Changing an antibody Fv against a bacterial DNA polymerase beta subunit

The target is a bacterial DNA polymerase beta subunit, or possibly one domain of it: MGTYKEVAIEMTTLSTNTISTASPLDIQRIVEICRHYGVAMVGLFGSQARGTANAQSDIDLLVRFAAPTSLLKAIALEQELETALGRHVDLLTEAALNPYLRANIISDLRVLYEAI

The starting Fv, with heavy (H:) and light (L:) chains each numbered sequentially and target residues left unprefixed, is: VH: EVQLQESGPSLVKPSQTLSLTCSVTGDSITSNFWSWIRKFPGNKLEYMGYISDGGSTYYHPSLKSRISITRDTSKNQYYLQLNSVTTEDTATYYCARISLSYWGQGTSVTVSS VL: DIVLTQSPATLSVTPGDSVSLSCRASQSVSKLLHWYQQKSHESPRLLIKYAKRLHSGIPSRFSGSGSGTDFTLSINSVETEDFGMYFCQQSLQNPLTFGGGTKLEIK

Backbone model:
């Protein structure tokens, strides 16, 4: 077993590349890029998580870095995600000790990857 | 929708401390990075620094001895303090969120005796 | 610090003209170069991020190109609402820096 797990948050379990109303979202690629940047958790929210996205919708991502990070690293991650996906990405960050933010977006957050 | 609004004095005397507030609605300041930027007369923009989602800060090296960025998460506000101001600190001050895609309206500050 | 040099300082055009604004970096910033518009009495508005990615809600007459040290913002068929200041900004390294700006004004 790897040191990582995918955690499903209540609402809808996201299956690989089968978002019902929009172009397939490359979840594996998102996770690979985020892991390269030292992300401990990445989740999808907004229209992509709700299943109401279309091909022009932004991709809303919440990330938590494993260690404190700089603004430069956050910007670079967003840029690499946009380049790889060919879509606009809105990247939100949370601190490792901010469980309140996760609780406040539980209604549509789909965790794609979370390190143990 | 995320909105940012600066508030504070429009006139500050030399050697005093400039204190500004950014009030944020539509997002929590405990997520993302929250910046201060200023525009001098003559349209020169300077990035001053930020406070992170976890509360850590970065300051422009030329300001590091005089600047402080803090926050009050219960009010969803973050703050700029700039000590020992001179007339060269006269500028319009902006607050902004990560990637500089959301900016406040700006507040004009004159440093004059 | 990475210095961004914008040229020309002022560009006078008639509505309908197509124009290009230059931003040159003192060292490579890869694609981490962004463009802003600021009209009189308004806050800066993000136009282009990552050299060429058009920001949501920005008209398609705006486009960006370049990588490394030389970048261009192009406006096809300038409209009257396009007059104002244009700034480039790099996010490769701290401190984040802005160019000195190009003023786009009516001829």
């Amino acid at each position: 077993m790897g040191t990582y797990k995918e955690v499903a948050i209540e609402m809808t379990t996201l299956s690989t590349n089968t978002i019902s109303t929009a172009s397939p979202l490359d979840i594996q690629r998102i996770v690979e890029i985020c892991r390269h940047y030292g992300v401990a958790m990445v989740g999808l929210f907004g229209s992509q998580a709700r299943g109401t996205a279309n091909a022009q919708s932004d991709i809303d991502l919440l990330v938590r870095f494993a260690a404190p990070t700089s603004l430069l690293k956050a910007i670079a991650l967003e840029q690499e995600l946009e380049t790889a996906l060919g879509r606009h990405v809105d990247l939100l960050t949370e601190a490792a000790l901010n469980p309140y933010l996760r609780a406040n977006i539980i209604s549509d957050l789909r965790v794609l990857y979370e390190a143990i | 929708e995320v909105q940012l609004q600066e508030s504070g004095p429009s006139l500050v005397k030399p050697s005093q401390t400039l204190s500004l507030t950014c009030s944020v609605t539509g997002d929590s300041i405990t997520s993302n990075f929250w910046s201060w930027i200023r525009k001098f007369p003559g349209n020169k923009l300077e990035y001053m620094g930020y406070i992170s989602d976890g509360g850590s800060t970065y300051y422009h090296p030329s300001l590091k001895s005089r600047i402080s960025i803090t926050r009050d998460t219960s009010k969803n506000q973050y703050y700029l303090q700039l000590n020992s101001v001179t007339t060269e600190d006269t500028a319009t001050y902006y607050c902004a969120r990560i990637s500089l895609s959301y900016w406040g309206q700006g507040t004009s500050v004159t440093v004059s005796s | 610090d990475i210095v961004l040099t914008q040229s020309p300082a002022t560009l006078s055009v008639t509505p309908g003209d197509s124009v290009s604004l230059s931003c040159r970096a003192s060292q490579s910033v890869s694609k981490l170069l962004h463009w802003y518009q600021q009209k009189s009495h308004e806050s800066p508005r993000l136009l282009i991020k990552y050299a060429k990615r058009l920001h949501s809600g920005i008209p398609s007459r705006f486009s960006g190109s370049g990588s490394g040290t030389d970048f261009t913002l192009s406006i096809n068929s300038v409209e009257t609402e396009d007059f104002g200041m244009y700034f480039c900004q790099q996010s490769l390294q701290n401190p984040l820096t802005f160019g000195g700006g190009t003023k786009l004004e009516i001829k």

All structures and changes in binding described here are computed predictions, and none has been measured.

The first mutant combines H:Tyr50→Met and H:Ile98→Val. Both original residues rest against the target's Leu71, and the tyrosine also hydrogen-bonds to its backbone. Under these changes, the interface is predicted to become far weaker. No reliable bound structure emerges. Methionine lacks the hydroxyl and valine has less reach, so either could undermine the hold on Leu71.

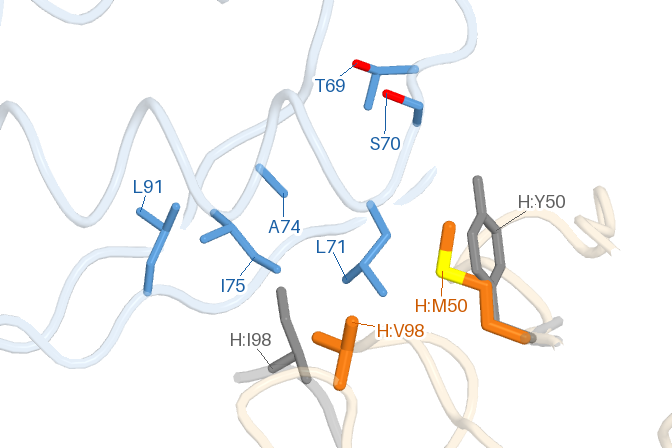
H:Tyr50→Met and H:Ile98→Val are laid onto the earlier pose near Leu71, with old side chains gray, new ones orange and target residues blue. Dashes in these pictures mark polar contacts in a single prediction; the text goes by what most predictions agree on, which may be fewer bonds.

H:Asp53→Phe replaces a residue that lies against Thr93, Glu94 and Ala95, hydrogen-bonding to the threonine and to the backbone of the other two. For this binder, the change is predicted to hinder binding severely. The model finds no convincing pose, perhaps because the ring gives up those bonds with nothing in this setting to compensate.

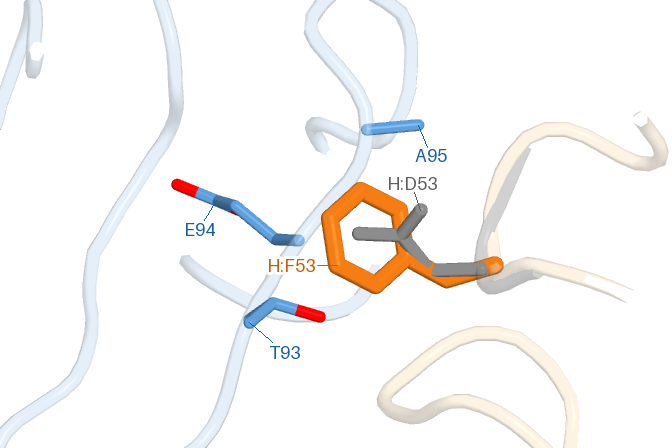
H:Asp53→Phe is laid onto the earlier pose beside Thr93, Glu94 and Ala95.

H:Ser31→Arg alters a serine that only grazes Thr93 and Leu101. Grafting it onto the current lead, still the starting design, improves the predicted grip. Arginine lies along Thr93 and Glu94, forms a salt bridge with Glu94 and hydrogen-bonds to the Asn104 backbone. Its length and charge probably explain the gain, which comes despite lost links to Asp90 and Glu82 elsewhere. This mutant becomes the lead.

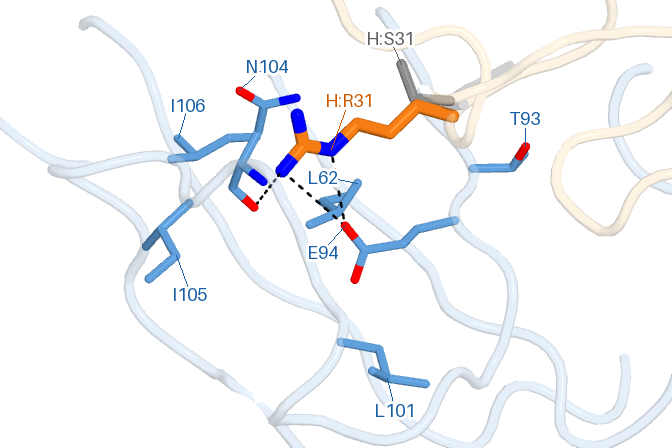
H:Ser31→Arg is shown with Thr93, Glu94 and Asn104.

H:Asp53→Phe is now tried alongside H:Arg31, with the aspartate still bonded to the Thr93 to Ala95 stretch. Following this change, the target is expected to be bound far worse than by the current lead. Again there is no dependable pose, so the arginine alone does not appear to make the ring acceptable.

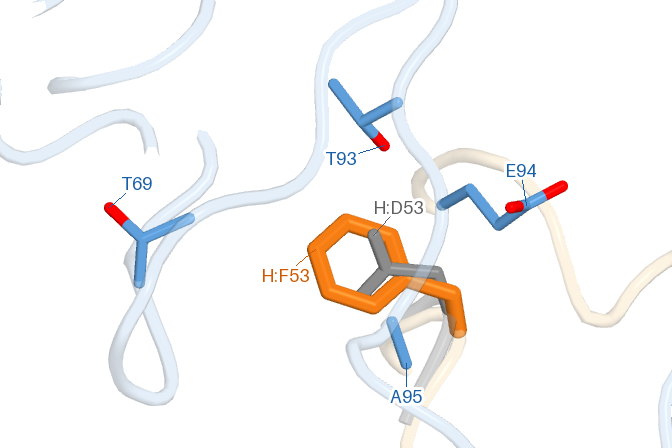
H:Asp53→Phe is overlaid on the earlier pose near Thr69, Thr93, Glu94 and Ala95.

H:Ile98→Asn puts a polar side chain where isoleucine touches Leu71. With it, the binder is expected to bind more tightly. Asparagine keeps that contact, and H:Phe33 now also reaches Ala74. The loops may settle differently, but the contacts offer no clear explanation. The change is carried forward.

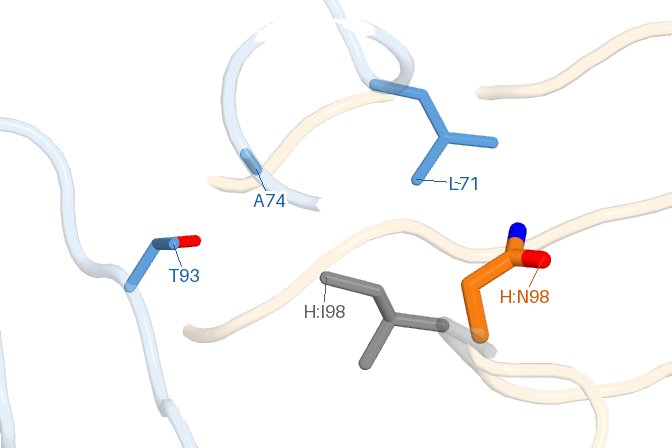
H:Ile98→Asn is shown with Leu71, Ala74 and Thr93.

The next mutant pairs H:Arg97→Tyr with L:Gln93→Ile. In the current lead, these residues merely brush the target's Leu92 and Leu72, respectively. Under the pair, the modelled interface becomes much weaker. No trustworthy pose is found. The arginine formed a salt bridge with Asp90 in the starting design, so its charge may matter, but neither change is tested alone.

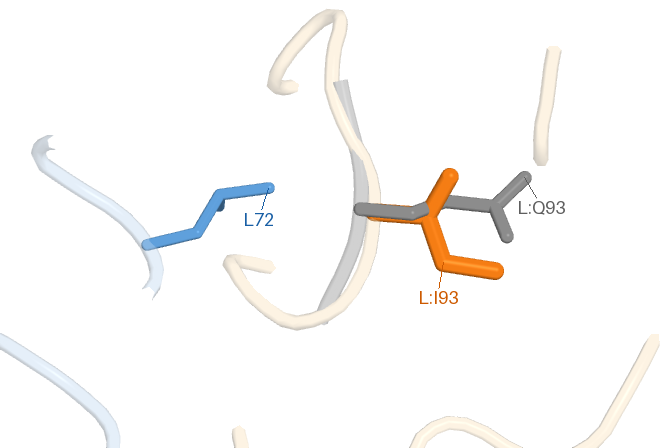
L:Gln93→Ile is laid onto the earlier pose beside Leu72.

L:Tyr50→Phe comes together with L:Leu96→Pro. The tyrosine lies across Ile75, Glu78, Gln79 and Glu82, hydrogen-bonding to Glu78 and the Ile75 backbone, while the leucine skims Leu71 and Leu72. For this binder, the combination is predicted to hinder binding greatly. The model cannot place it with confidence. The missing hydroxyl could contribute, as could distortion of the loop by proline.

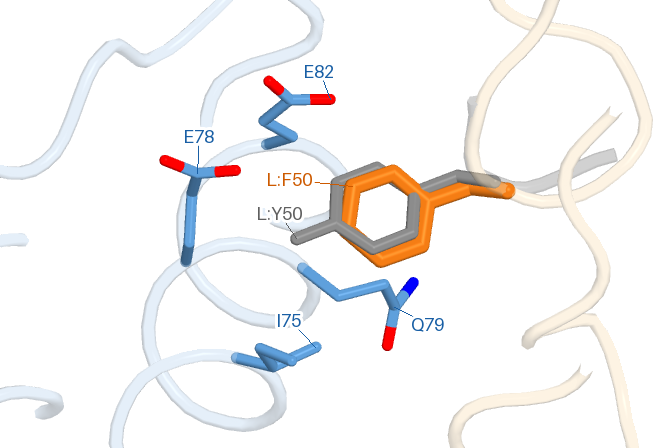
L:Tyr50→Phe is overlaid on the earlier pose with Ile75, Glu78, Gln79 and Glu82.

H:Arg31→Ser is combined with L:Leu92→Phe. Here the arginine rests on Thr93 and Glu94, and the leucine hardly reaches Leu72. Grafting both onto the current lead loosens its predicted grip. Serine retains only the Glu94 contact, and phenylalanine gains nothing at Leu72. Losing the arginine is the likelier cause, although this mutant cannot separate the two.

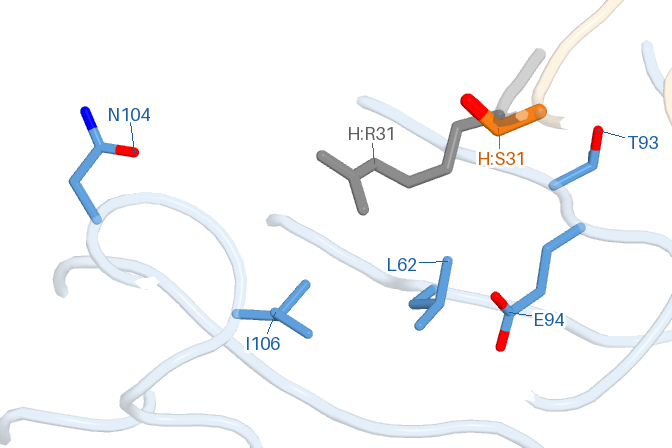
H:Arg31→Ser is shown with Thr93, Glu94, Asn104 and Ile106.

H:Asp53→Phe now accompanies H:Gly54→Asp. The original aspartate holds its hydrogen bonds along Thr93 to Ala95, and the glycine sits just within reach of Ala95. Following these changes, the target is predicted to be bound better than by the current lead. The ring covers Thr93, Glu94 and Ala95 and extends to Phe65, while H:Asp54 only grazes Pro68. H:Ser99 gains contact with Ile75 as H:Asn98 eases away from Leu71.

Aromatic packing plausibly replaces the hydrogen bonds. Yet the same ring fared badly before, so it seems to depend on H:Asp54, H:Asn98 or both. The pair joins the lead.

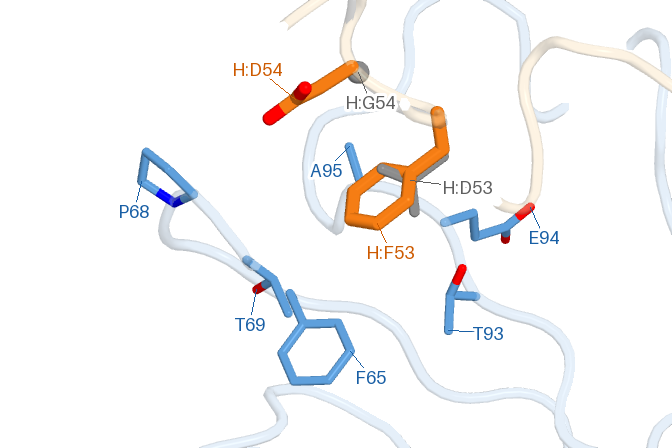
H:Asp53→Phe and H:Gly54→Asp are shown with Phe65, Pro68 and Thr93 to Ala95.

The following mutant carries H:Phe53→His and H:Asn98→Met. The phenylalanine spans Phe65 and Thr93 to Ala95, while the asparagine has only glancing contact with Leu71 and Leu91. With these changes, the binder is expected to bind less tightly. Histidine hydrogen-bonds to Thr93 but loses Phe65, and methionine presses against Leu71 and Ala74. The salt bridge from H:Arg31 to Glu94 disappears, as does the contact of H:Ser99 with Ile75. These losses may outweigh the gains.

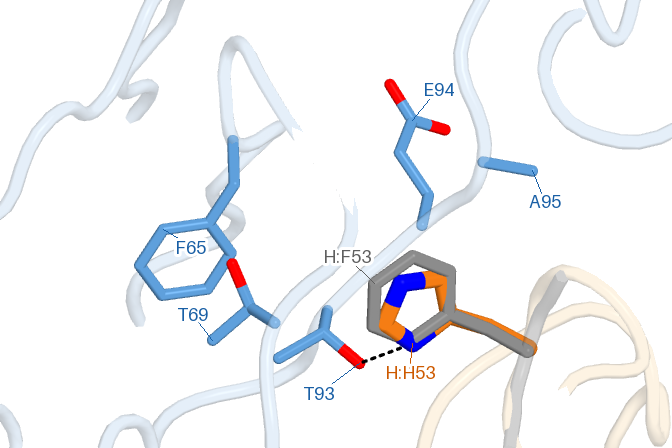
H:Phe53→His is shown with Phe65, Thr93, Glu94 and Ala95.

H:Arg31→Ser is next made alone. The arginine now lies against Glu94, Asn104 and Ile106, with a salt bridge to Glu94 and a hydrogen bond to the Asn104 backbone. Under this change, the interface is predicted to weaken. Serine offers just a hydrogen bond to the Thr93 backbone, and H:Phe53 loses Phe65. This isolates the arginine's contribution and supports the inference that reach and positive charge matter here.

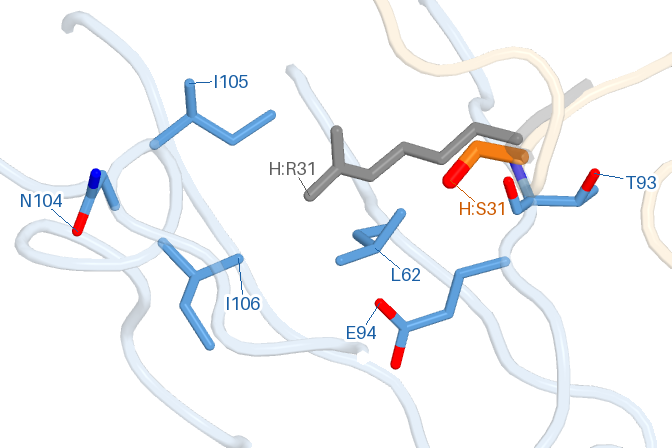
H:Arg31→Ser is shown near Thr93, Glu94, Asn104 and Ile106.

H:Asn98→Tyr is paired with L:Arg53→Tyr. The asparagine lightly touches Leu71 and Leu91, and the arginine holds Glu82 through a salt bridge and a bond to its backbone. For this binder, the pair hinders binding in the prediction. H:Tyr98 meets Leu71 and Ile75 and hydrogen-bonds to Glu78, while L:Tyr53 rests on His88. H:Asp54 moves against Pro68, but H:Ser99 loses Ile75. Giving up the charge pair at Glu82 may cost more than the rings supply, or H:Tyr98 may crowd its neighbor.

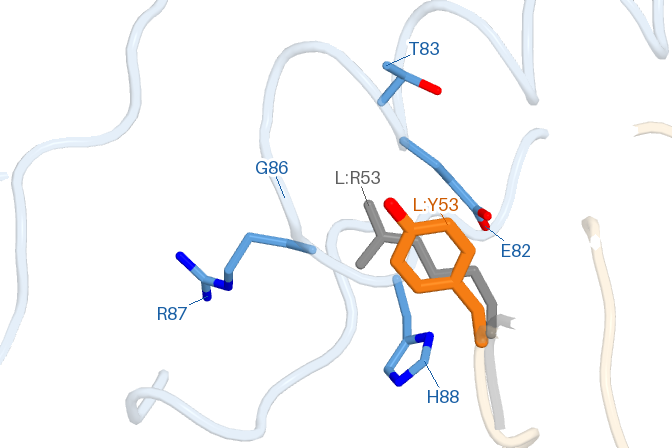
L:Arg53→Tyr is shown with Glu82, Arg87 and His88.

H:Phe33→Thr changes a residue that contacts Thr69, Ser70, Leu71, Ala74 and Thr93. Grafting it onto the current lead sharply loosens the predicted grip. No credible pose remains. A short side chain probably cannot span this patch as the broad ring does.

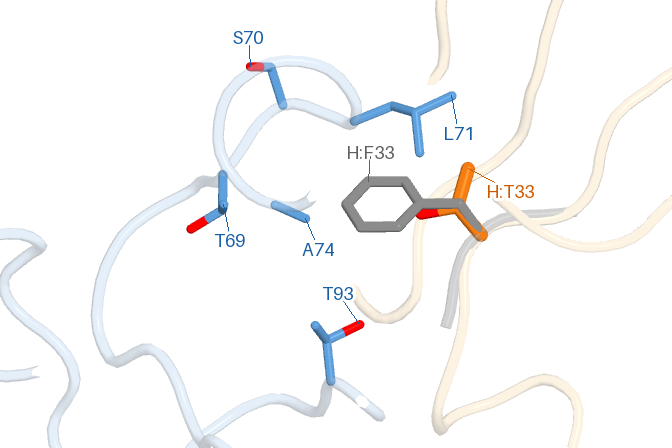
H:Phe33→Thr is laid onto the earlier pose among Thr69, Ser70, Leu71, Ala74 and Thr93.

L:Tyr50→Phe returns, this time with L:Ser56→Asn. The tyrosine rests on Ile75, Gln79 and Glu82 and bonds to Glu78 and the Ile75 backbone, while the serine is marginally near Asp58 and His88. Following these changes, the target is expected to be bound about as well as by the current lead. Phenylalanine keeps the packing and also lies on Glu78, asparagine hydrogen-bonds to Asp58, and L:Lys49 regains a salt bridge with Glu82. The hydroxyl therefore seems dispensable here, unless the new bonds offset its loss. This casts suspicion on the proline in the earlier pairing. The lead is unchanged.

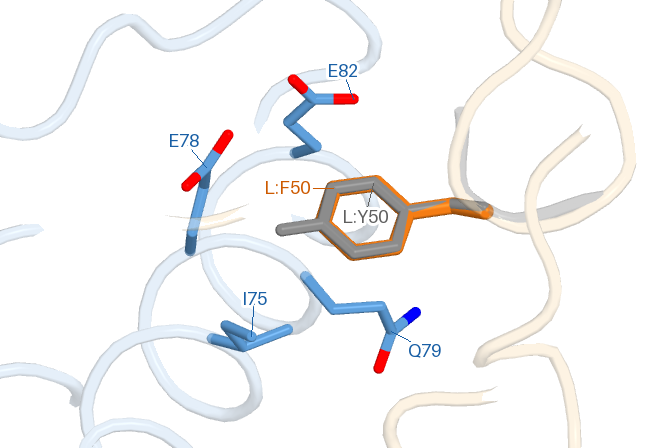
L:Tyr50→Phe is shown with Ile75, Glu78, Gln79 and Glu82.

L:Leu92→Gly removes a side chain at the edge of Leu72's reach. With it, the binder is expected to bind about as tightly. Glycine is equally peripheral, suggesting that this position contributes little. The lead keeps its leucine.

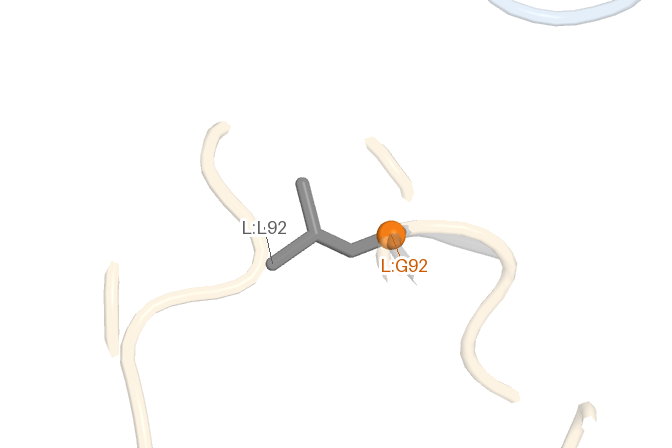
L:Leu92→Gly is shown with no target residue close enough to draw.

L:Leu96→Ile moves the branch point of a residue that skims Leu71 and Leu72. Under this change, the computed interface becomes weaker. Isoleucine makes firmer contact with Leu72, but H:Arg31 loses its bonds to Glu94 and Asn104, and H:Phe53 loses Phe65. A small shape change may shift the whole Fv enough to disturb distant contacts.

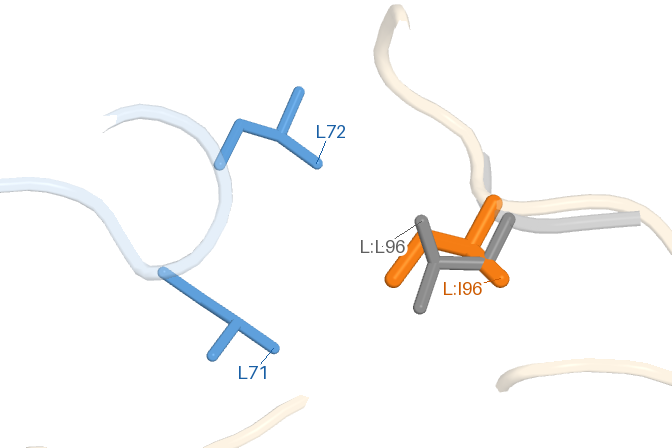
L:Leu96→Ile is shown with Leu71 and Leu72.

H:Ser28→Ala takes the hydroxyl from a residue that scarcely meets Asn104. For this binder, the change is predicted to be roughly binding-neutral. Alanine just brushes Ala103, so there is apparently little to gain or lose. It is not carried forward.

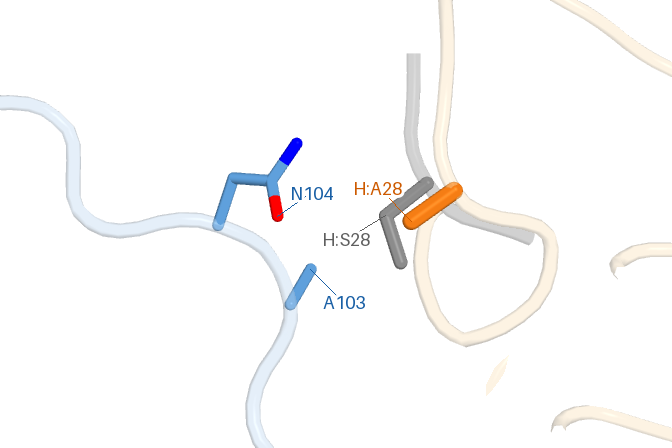
H:Ser28→Ala is shown with Ala103 and Asn104.

H:Phe33→Ala reduces the side chain lying on Thr69, Ser70, Leu71, Ala74 and Thr93 to a methyl group. Grafting it onto the current lead greatly loosens the modelled grip. As with threonine, no reliable pose is found, consistent with a need for a large packing surface here.

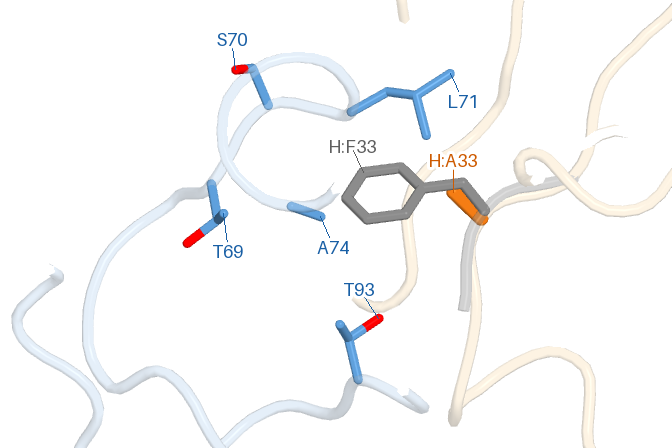
H:Phe33→Ala is overlaid on the earlier pose among Thr69, Ser70, Leu71, Ala74 and Thr93.

The best design carries H:Ser31→Arg, H:Asp53→Phe, H:Gly54→Asp and H:Ile98→Asn. It is predicted to bind far better than the starting Fv, with a confidently modelled interface.

Its sequence is: VH: EVQLQESGPSLVKPSQTLSLTCSVTGDSITRNFWSWIRKFPGNKLEYMGYISFDGSTYYHPSLKSRISITRDTSKNQYYLQLNSVTTEDTATYYCARNSLSYWGQGTSVTVSS VL: DIVLTQSPATLSVTPGDSVSLSCRASQSVSKLLHWYQQKSHESPRLLIKYAKRLHSGIPSRFSGSGSGTDFTLSINSVETEDFGMYFCQQSLQNPLTFGGGTKLEIK

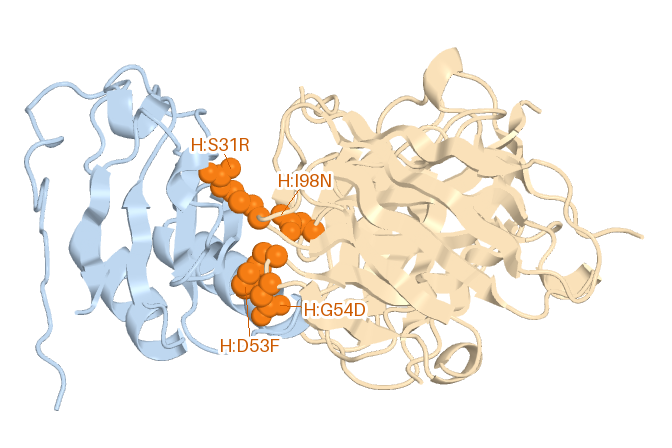
The final complex is shown with the target pale blue, the binder pale orange and side chains that differ from the start as orange spheres.

For this target, the predictions favor a large aromatic residue at H:33, spanning the Leu71 patch and Thr93, and a long, positive side chain at H:31, reaching Glu94 and Asn104. They favor phenylalanine at H:53, against Phe65 and Thr93 to Ala95, but only in the company of H:Asp54 and H:Asn98. At H:98, asparagine is preferred to isoleucine, and the added contacts of methionine or tyrosine bring no net gain in the pairs tried.

The modelled interface also rests on H:Asn32 bonding to the Thr93 backbone, H:Tyr50 holding Leu71, and an aromatic ring at L:50 lying along the helix from Ile75 to Glu82. H:Arg97, L:Lys49 and L:Arg53 pair with the acidic Asp90, Glu78 and Glu82, respectively, although their individual contributions are untested. H:28 and L:92 appear tolerant of small residues. The predictions argue against shrinking H:33, returning H:31 to serine, replacing L:Leu96 with isoleucine or, less certainly, proline, and probably against trading the positive charges for tyrosine.